User: The target is a bacterial HicA family toxin from a type II toxin-antitoxin system.

Target sequence: MGKVERHELWMRLANRPNSVRLEELDQLLRLFGWELHNVRGSHHHYRRGAARLSIPLHRPTLKAVYVRRALAVMQEQIDDA

Starting antibody Fv: VH: QVQLQESGPGLVAPSQSLSITCTVSGFSLSNRVVNWVRQPPGKGLEWLGMIDFKGDTDYNSALKSRLSISKDNSKSQVFLKMNSLHTDDTARYYCARTRGDYFEYWGQGTTLTVSS VL: DIVLTQSPASLSASVGETVTITCRASGNVFTYLAWYQQKQGKSPQLLVYYAENLADGVPSRFSGSGSGTQYSLKINSLQPDDFGSYYCQHYYEPEWTFGGGTKLEIK

Predicted starting complex, target first:
Amino acid sequence: MGKVERHELWMRLANRPNSVRLEELDQLLRLFGWELHNVRGSHHHYRRGAARLSIPLHRPTLKAVYVRRALAVMQEQIDDA
Amino acid sequence: QVQLQESGPGLVAPSQSLSITCTVSGFSLSNRVVNWVRQPPGKGLEWLGMIDFKGDTDYNSALKSRLSISKDNSKSQVFLKMNSLHTDDTARYYCARTRGDYFEYWGQGTTLTVSS
Amino acid sequence: DIVLTQSPASLSASVGETVTITCRASGNVFTYLAWYQQKQGKSPQLLVYYAENLADGVPSRFSGSGSGTQYSLKINSLQPDDFGSYYCQHYYEPEWTFGGGTKLEIK
């Protein structure tokens, strides 16, 4: 999936951070090169090189603060490139 | 290169309001999260709050009723406002850019003294 | 809130010694822990992130380690430039908190 497609998904989730399911955020994280390392309780721990990110699962949607943190980290990757 | 610089009034009377400006360069506020941290004289560091790339804010829950963080992306400025100042608010105030949620770049800080 | 307890609060050591500073968390922070150095009159500077990774430009005589609730910063071959205060900070879940600091004095 190209950089245009991951940017469009990023924008979609950024426009509705209080309505994001884990499956959607996982898809986006994987497009940005993150891998699920393990799950401890509700916390889904992702890694990308030395970088780490923890996403606690909530149903039906994730808490917006964790979605915003993940989006910010991915925005940092874009800005670094 | 990445720089942050705080500017503020220096001395403010109790019960007044504080306004401190963080001017940034070397990055866009539309791409990065900026935090505020303070340090009372001779004491440790206390996180105050943050503003993210979209302008959403989070605050230290103990201070939330008195804090407001805003920004102007076009001016590369982040603003910290604190109301109802006490002498206990005397501190050095820093803005810092994060990577993830740890503080990668810090400004030099500006000292606020709250005294009558 | 997760509380970080640093020890010791202060210590003195000679140039060339190895020192270790500890940070204990009241709950698991899963290596979401950073260390900062603050020299007298200066801003804090990042030393370590994610418990063990050195920030750019930090000398290799610094190292971080730990997991769960127990974390350490080690300084090998202490130099005169290393005196100052050291703070740990967690960022596992809101709110972000700092340890109380450790003041390192060079004999």

Model: Every structure and outcome here is a computed prediction, not a lab measurement.

User: With sequential numbering, H: and L: marking the binder's heavy and light chains and target residues unprefixed, does L:T31G + L:Y50S bind more tightly or more loosely than the start?

Model: More tightly, by prediction, so it becomes the parent. L:G31 gives up threonine's hydrogen bond to R52. L:Y50 lay along A50, A51 and R52, whereas the smaller serine touches R52 and hydrogen-bonds to the A50 backbone. Nearby, L:F30 gains a backbone hydrogen bond to R52 and L:E52 loses its salt bridge there. Less bulk may let these loops settle differently.

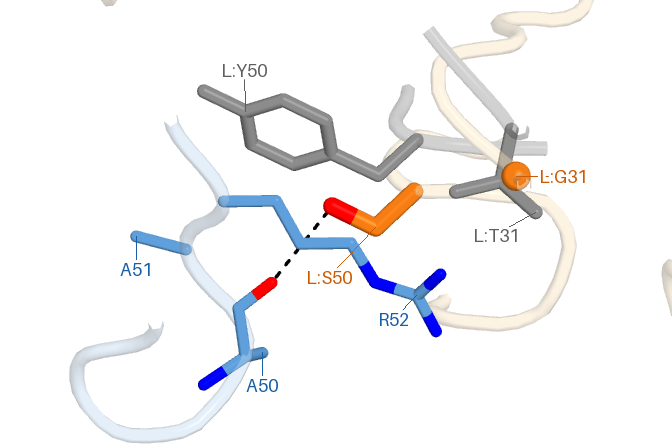
L:Y50S and L:T31G beside A50, A51 and R52, with old side chains gray, new ones orange and target residues blue. Only one of the repeated predictions is pictured each time, with dashes for its possible hydrogen bonds; the text goes by what most predictions agree on, which may be fewer bonds.

User: Tell me plainly whether H:D58E + L:S50Y + L:W96D helps or harms binding.

Model: It harms predicted binding badly, and the parent stays. In the parent, H:D58 pairs with R68, L:S50 bonds to A50 and L:W96 rests against R69. The variant cannot be placed reliably, so its contacts cannot show which swap is responsible.

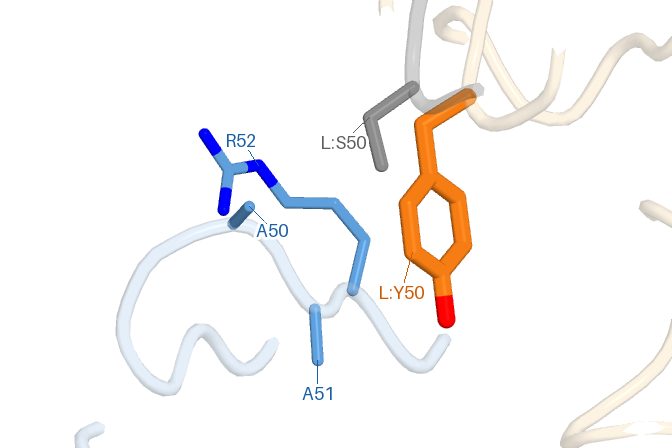
L:S50Y beside A50, A51 and R52.

User: Does H:D56S + L:Y32M hurt or help?

Model: It helps in the prediction, and both swaps carry forward. H:S56 still touches R68, without aspartate's salt bridge. L:M32 stays against R52 and L53 but drops tyrosine's hydrogen bonds to H45 and the L53 and S54 backbone. Meanwhile, L:Y92 moves its hydrogen bond from H43 to H45. Flexible methionine may fit better, though the contacts do not readily explain the gain.

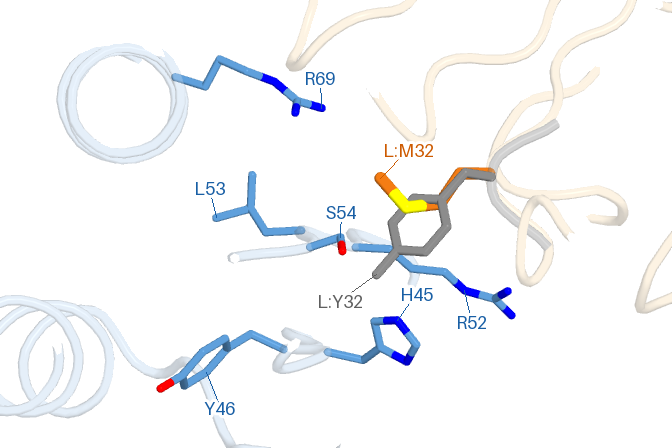
L:Y32M with H45, R52, L53 and S54.

User: How does predicted affinity change with L:F30M + L:Y92F?

Model: Predicted affinity holds steady, so the parent is kept. L:M30 covers R40 and H45 as phenylalanine did. L:F92 keeps the ring against H43, H45 and S54, losing the hydrogen bond to H45 while its backbone gains one to R69. The tyrosine hydroxyl appears dispensable here.

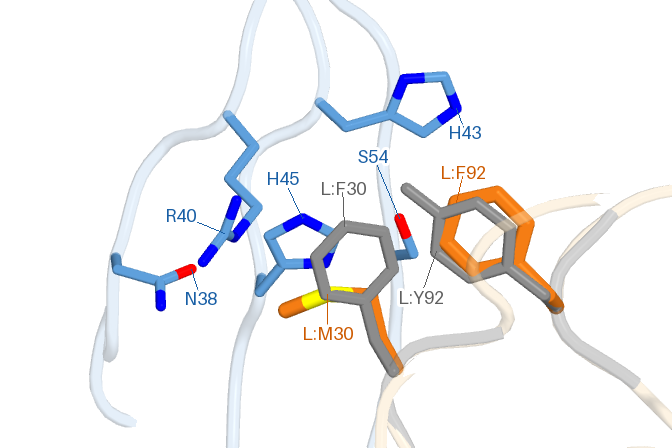
L:Y92F and L:F30M among R40, H43, H45 and S54.

User: Does H:R32L + H:G100L + L:S50N bind more tightly or more loosely than the parent?

Model: Far more loosely, as modelled, and it is dropped. Leucine cannot reproduce the salt bridges from H:R32 to D79 and D80. The other swaps alter residues that hydrogen-bond to E76 and A50. Lost charge pairing is a plausible cause, but the new contacts are too uncertain to read.

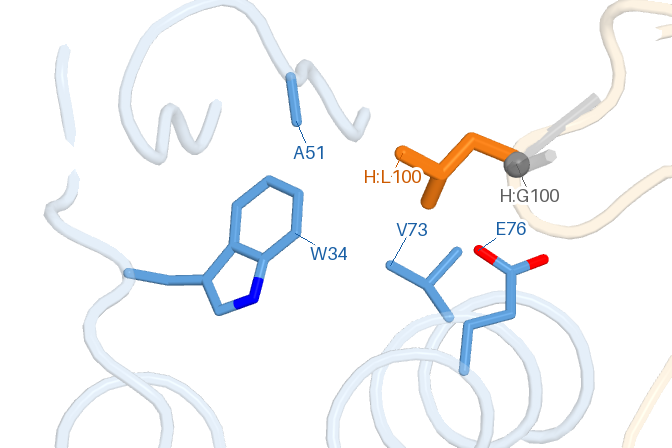
H:G100L laid onto the parent's pose, near W34, A51, V73 and E76.

User: Does H:R32K + H:S56Y + L:Y91Q help or harm?

Model: It greatly harms predicted binding, so the parent stands. H:K32 keeps the salt bridge to D79 but loses arginine's bridge to D80 and its packing against E76 and D79. H:Y56 reaches P17 as well as R68, and L:Q91 preserves the backbone bond to R69. Positive charge alone may not replace arginine's broad guanidinium group, although the other swaps could contribute.

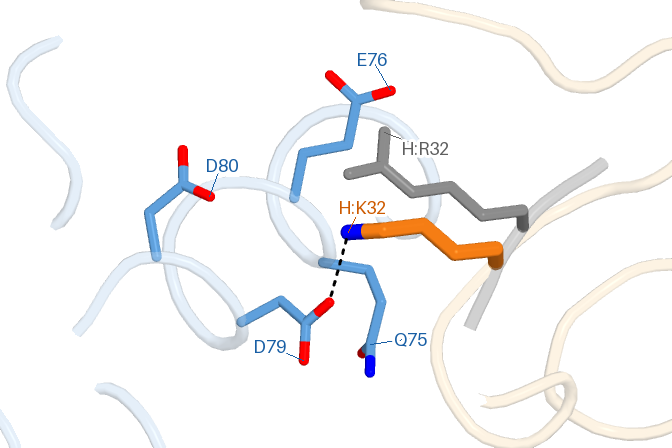
H:R32K facing Q75, E76, D79 and D80.

User: Say whether H:G100V + L:Y49F hurts or helps.

Model: Neither, by prediction, and neither swap is kept. H:V100 retains glycine's backbone hydrogen bond to E76 and adds contact with V73. In the framework, L:F49 meets A50 just as tyrosine did. A bond made through the backbone can survive a change of side chain.

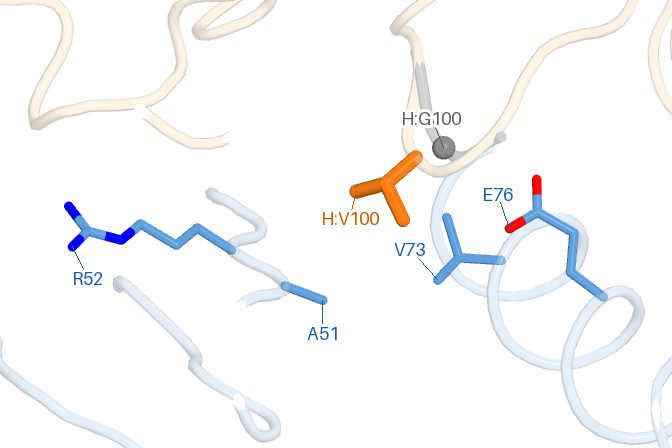
H:G100V near A51, R52, V73 and E76.

User: Describe the change in predicted affinity from H:R32L + L:Y91F.

Model: Predicted affinity falls sharply, leaving the parent in place. No trustworthy pose emerges. L:Y91 bonds to R69 through its backbone, which phenylalanine could also do, so suspicion falls mainly on removing the charge of H:R32 beside D79 and D80.

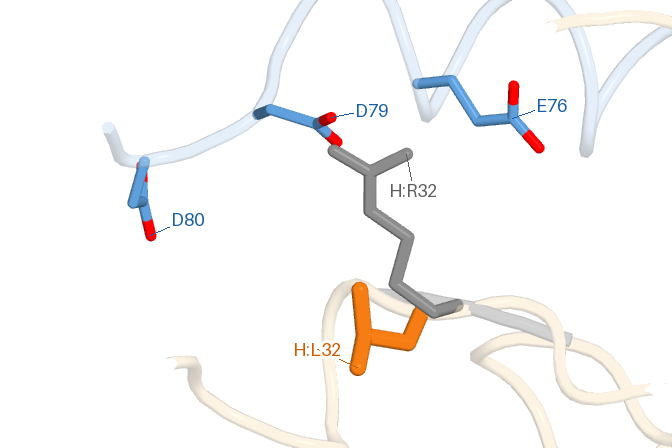
H:R32L facing E76, D79 and D80.

User: Is binding tighter or looser with H:R32K + L:F30Y?

Model: It is predicted to be much looser, so the variant is set aside. H:K32 only grazes E76 and makes neither of arginine's salt bridges. L:Y30 still covers R40 and H45 but loses the backbone bond to R52. Every variant replacing H:R32 so far fares much worse, which suggests the arginine matters, though it is never swapped alone.

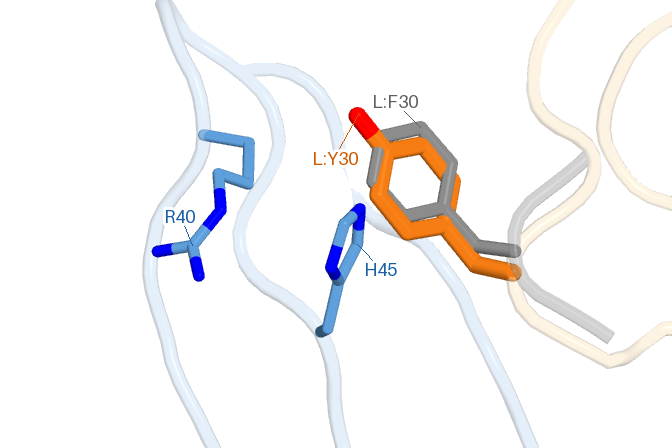
L:F30Y beside R40 and H45.

User: Tell me whether L:F30T + L:P94Q helps or harms.

Model: It harms computed binding, and the parent remains. L:T30 keeps H45 and the backbone bond to R52 but no longer reaches R40. L:Q94 touches V65 where proline touched Y66. Elsewhere, L:Y91 loses its bond to R69 and L:Y92 its packing against H45, hinting at a wider disturbance of the light-chain loops.

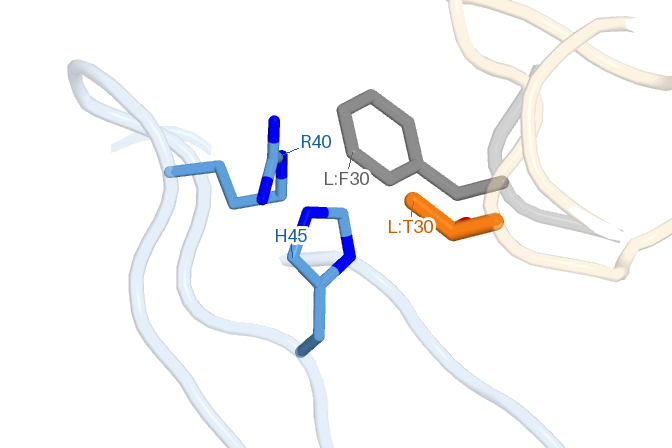
L:F30T beside R40 and H45.

User: Does L:P94W + L:W96E hurt or help?

Model: Neither, as modelled, so the parent is unchanged. L:W94 keeps proline's contact with Y66, adding V65 and a backbone hydrogen bond to R69. L:E96 hardly reaches R69, where tryptophan rested, and forms no salt bridge despite its charge. The gains and losses may cancel.

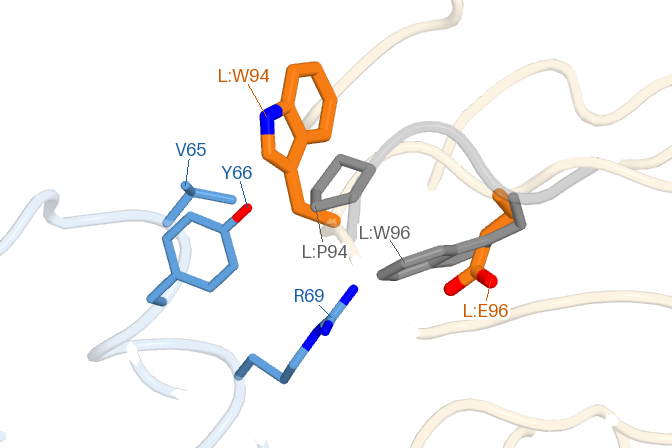
L:P94W and L:W96E with V65, Y66 and R69.

User: What happens to predicted affinity with H:R99N + L:Y91V?

Model: Predicted affinity falls steeply, and the swaps are discarded. In the parent, H:R99 forms a salt bridge with D80 and the L:Y91 backbone bonds to R69. Neutral asparagine cannot form that bridge, and branched valine might reshape its loop. With no dependable pose, either explanation is tentative.

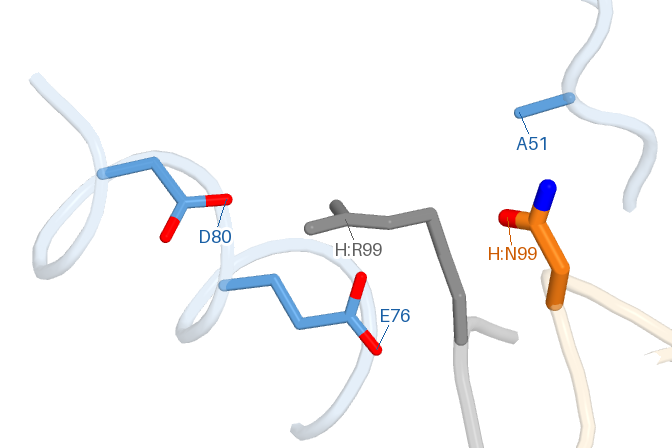
H:R99N near A51, E76 and D80.

User: Does H:F53A + L:G31E bind more tightly or more loosely?

Model: Neither; it is expected to bind about as well, and the parent stays. H:A53 gives up phenylalanine's packing against W10, L71 and A72 and just brushes Q75. L:E31 finds no lasting partner, where glycine skimmed R52. Hydrogen bonds from H:N31 to Q75 and L:F30 to R52 also disappear. The contacts do not explain why these losses are tolerated.

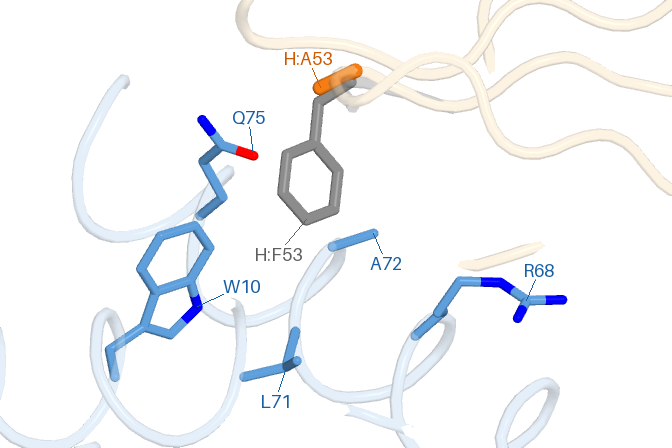
H:F53A with W10, L71, A72 and Q75.

User: Does H:F53I + L:E93H help or harm?

Model: Neither, really, in the prediction, so it is not adopted. H:I53 keeps W10 and trades L71 and A72 for Q75, while H:K54 gains contact with W10. L:H93 settles against Y66, which glutamate scarcely reached. Again, the ring of H:F53 seems replaceable.

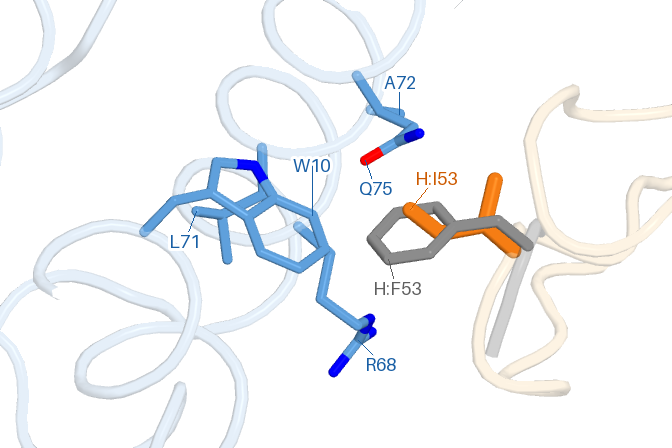
H:F53I with W10, L71, A72 and Q75.

User: Say whether H:N31R + H:D101L + L:W96D hurts or helps.

Model: It helps predicted binding and becomes the parent. H:R31 replaces asparagine's hydrogen bonds to Q75 and D79 with packing against Q75 and a salt bridge to D79. H:L101 trades a salt bridge with R69 for packing against L53, R69 and V73. L:D96 loses tryptophan's contact with R69, and H:R32 loses its bridge to D80, so that particular bridge seems dispensable. Extra positive charge by the acidic helix and better nonpolar packing may both contribute, but no swap is isolated.

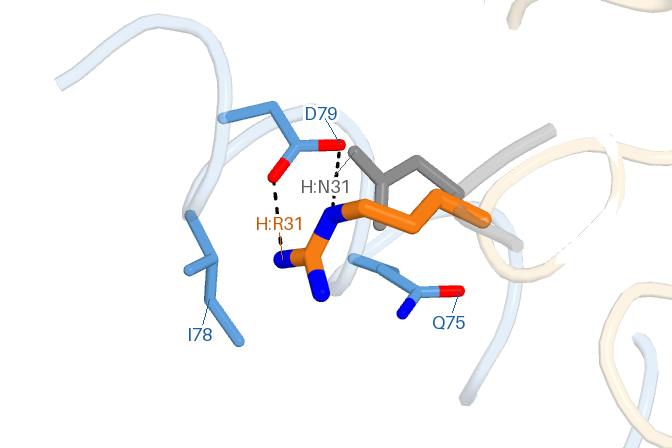
H:N31R facing Q75, I78 and D79.

User: Which design is best overall, and what does this target want?

Model: The best carries H:N31R + H:D56S + H:D101L + L:T31G + L:Y32M + L:Y50S + L:W96D. It is predicted to bind far better than the start, with a confidently modelled interface.

Final sequence: VH: QVQLQESGPGLVAPSQSLSITCTVSGFSLSRRVVNWVRQPPGKGLEWLGMIDFKGSTDYNSALKSRLSISKDNSKSQVFLKMNSLHTDDTARYYCARTRGLYFEYWGQGTTLTVSS VL: DIVLTQSPASLSASVGETVTITCRASGNVFGMLAWYQQKQGKSPQLLVYSAENLADGVPSRFSGSGSGTQYSLKINSLQPDDFGSYYCQHYYEPEDTFGGGTKLEIK

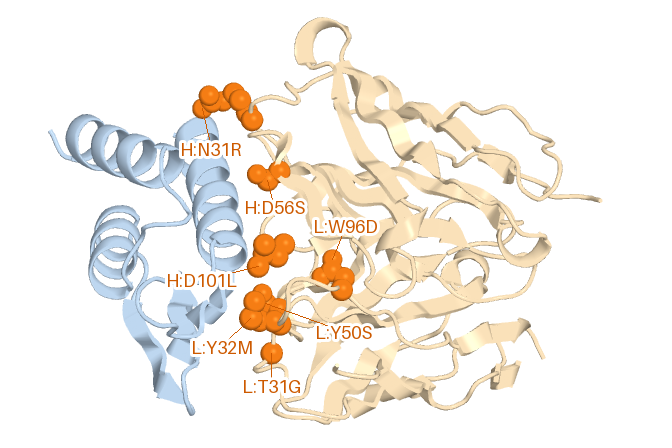
The final complex, with the target pale blue, the binder pale orange and side chains that differ from the start as orange spheres.

The predictions favor arginines at H:31, H:32 and H:99, facing the acidic helix bearing E76, D79 and D80. They favor nonpolar side chains around L53, as in H:L101 and L:M32, and small residues near A50 and R52, as in L:G31 and L:S50. Sizeable side chains at L:30 and L:92 cover R40, H43 and H45, while backbone bonds from H:100 and L:91 hold E76 and R69. H:53 tolerates smaller nonpolar residues.

They argue against replacing H:R32, even with lysine, against neutralizing H:R99, and against pairing a short polar residue at L:30 with glutamine at L:94. Because every variant combines swaps, each preference at a single position remains an inference.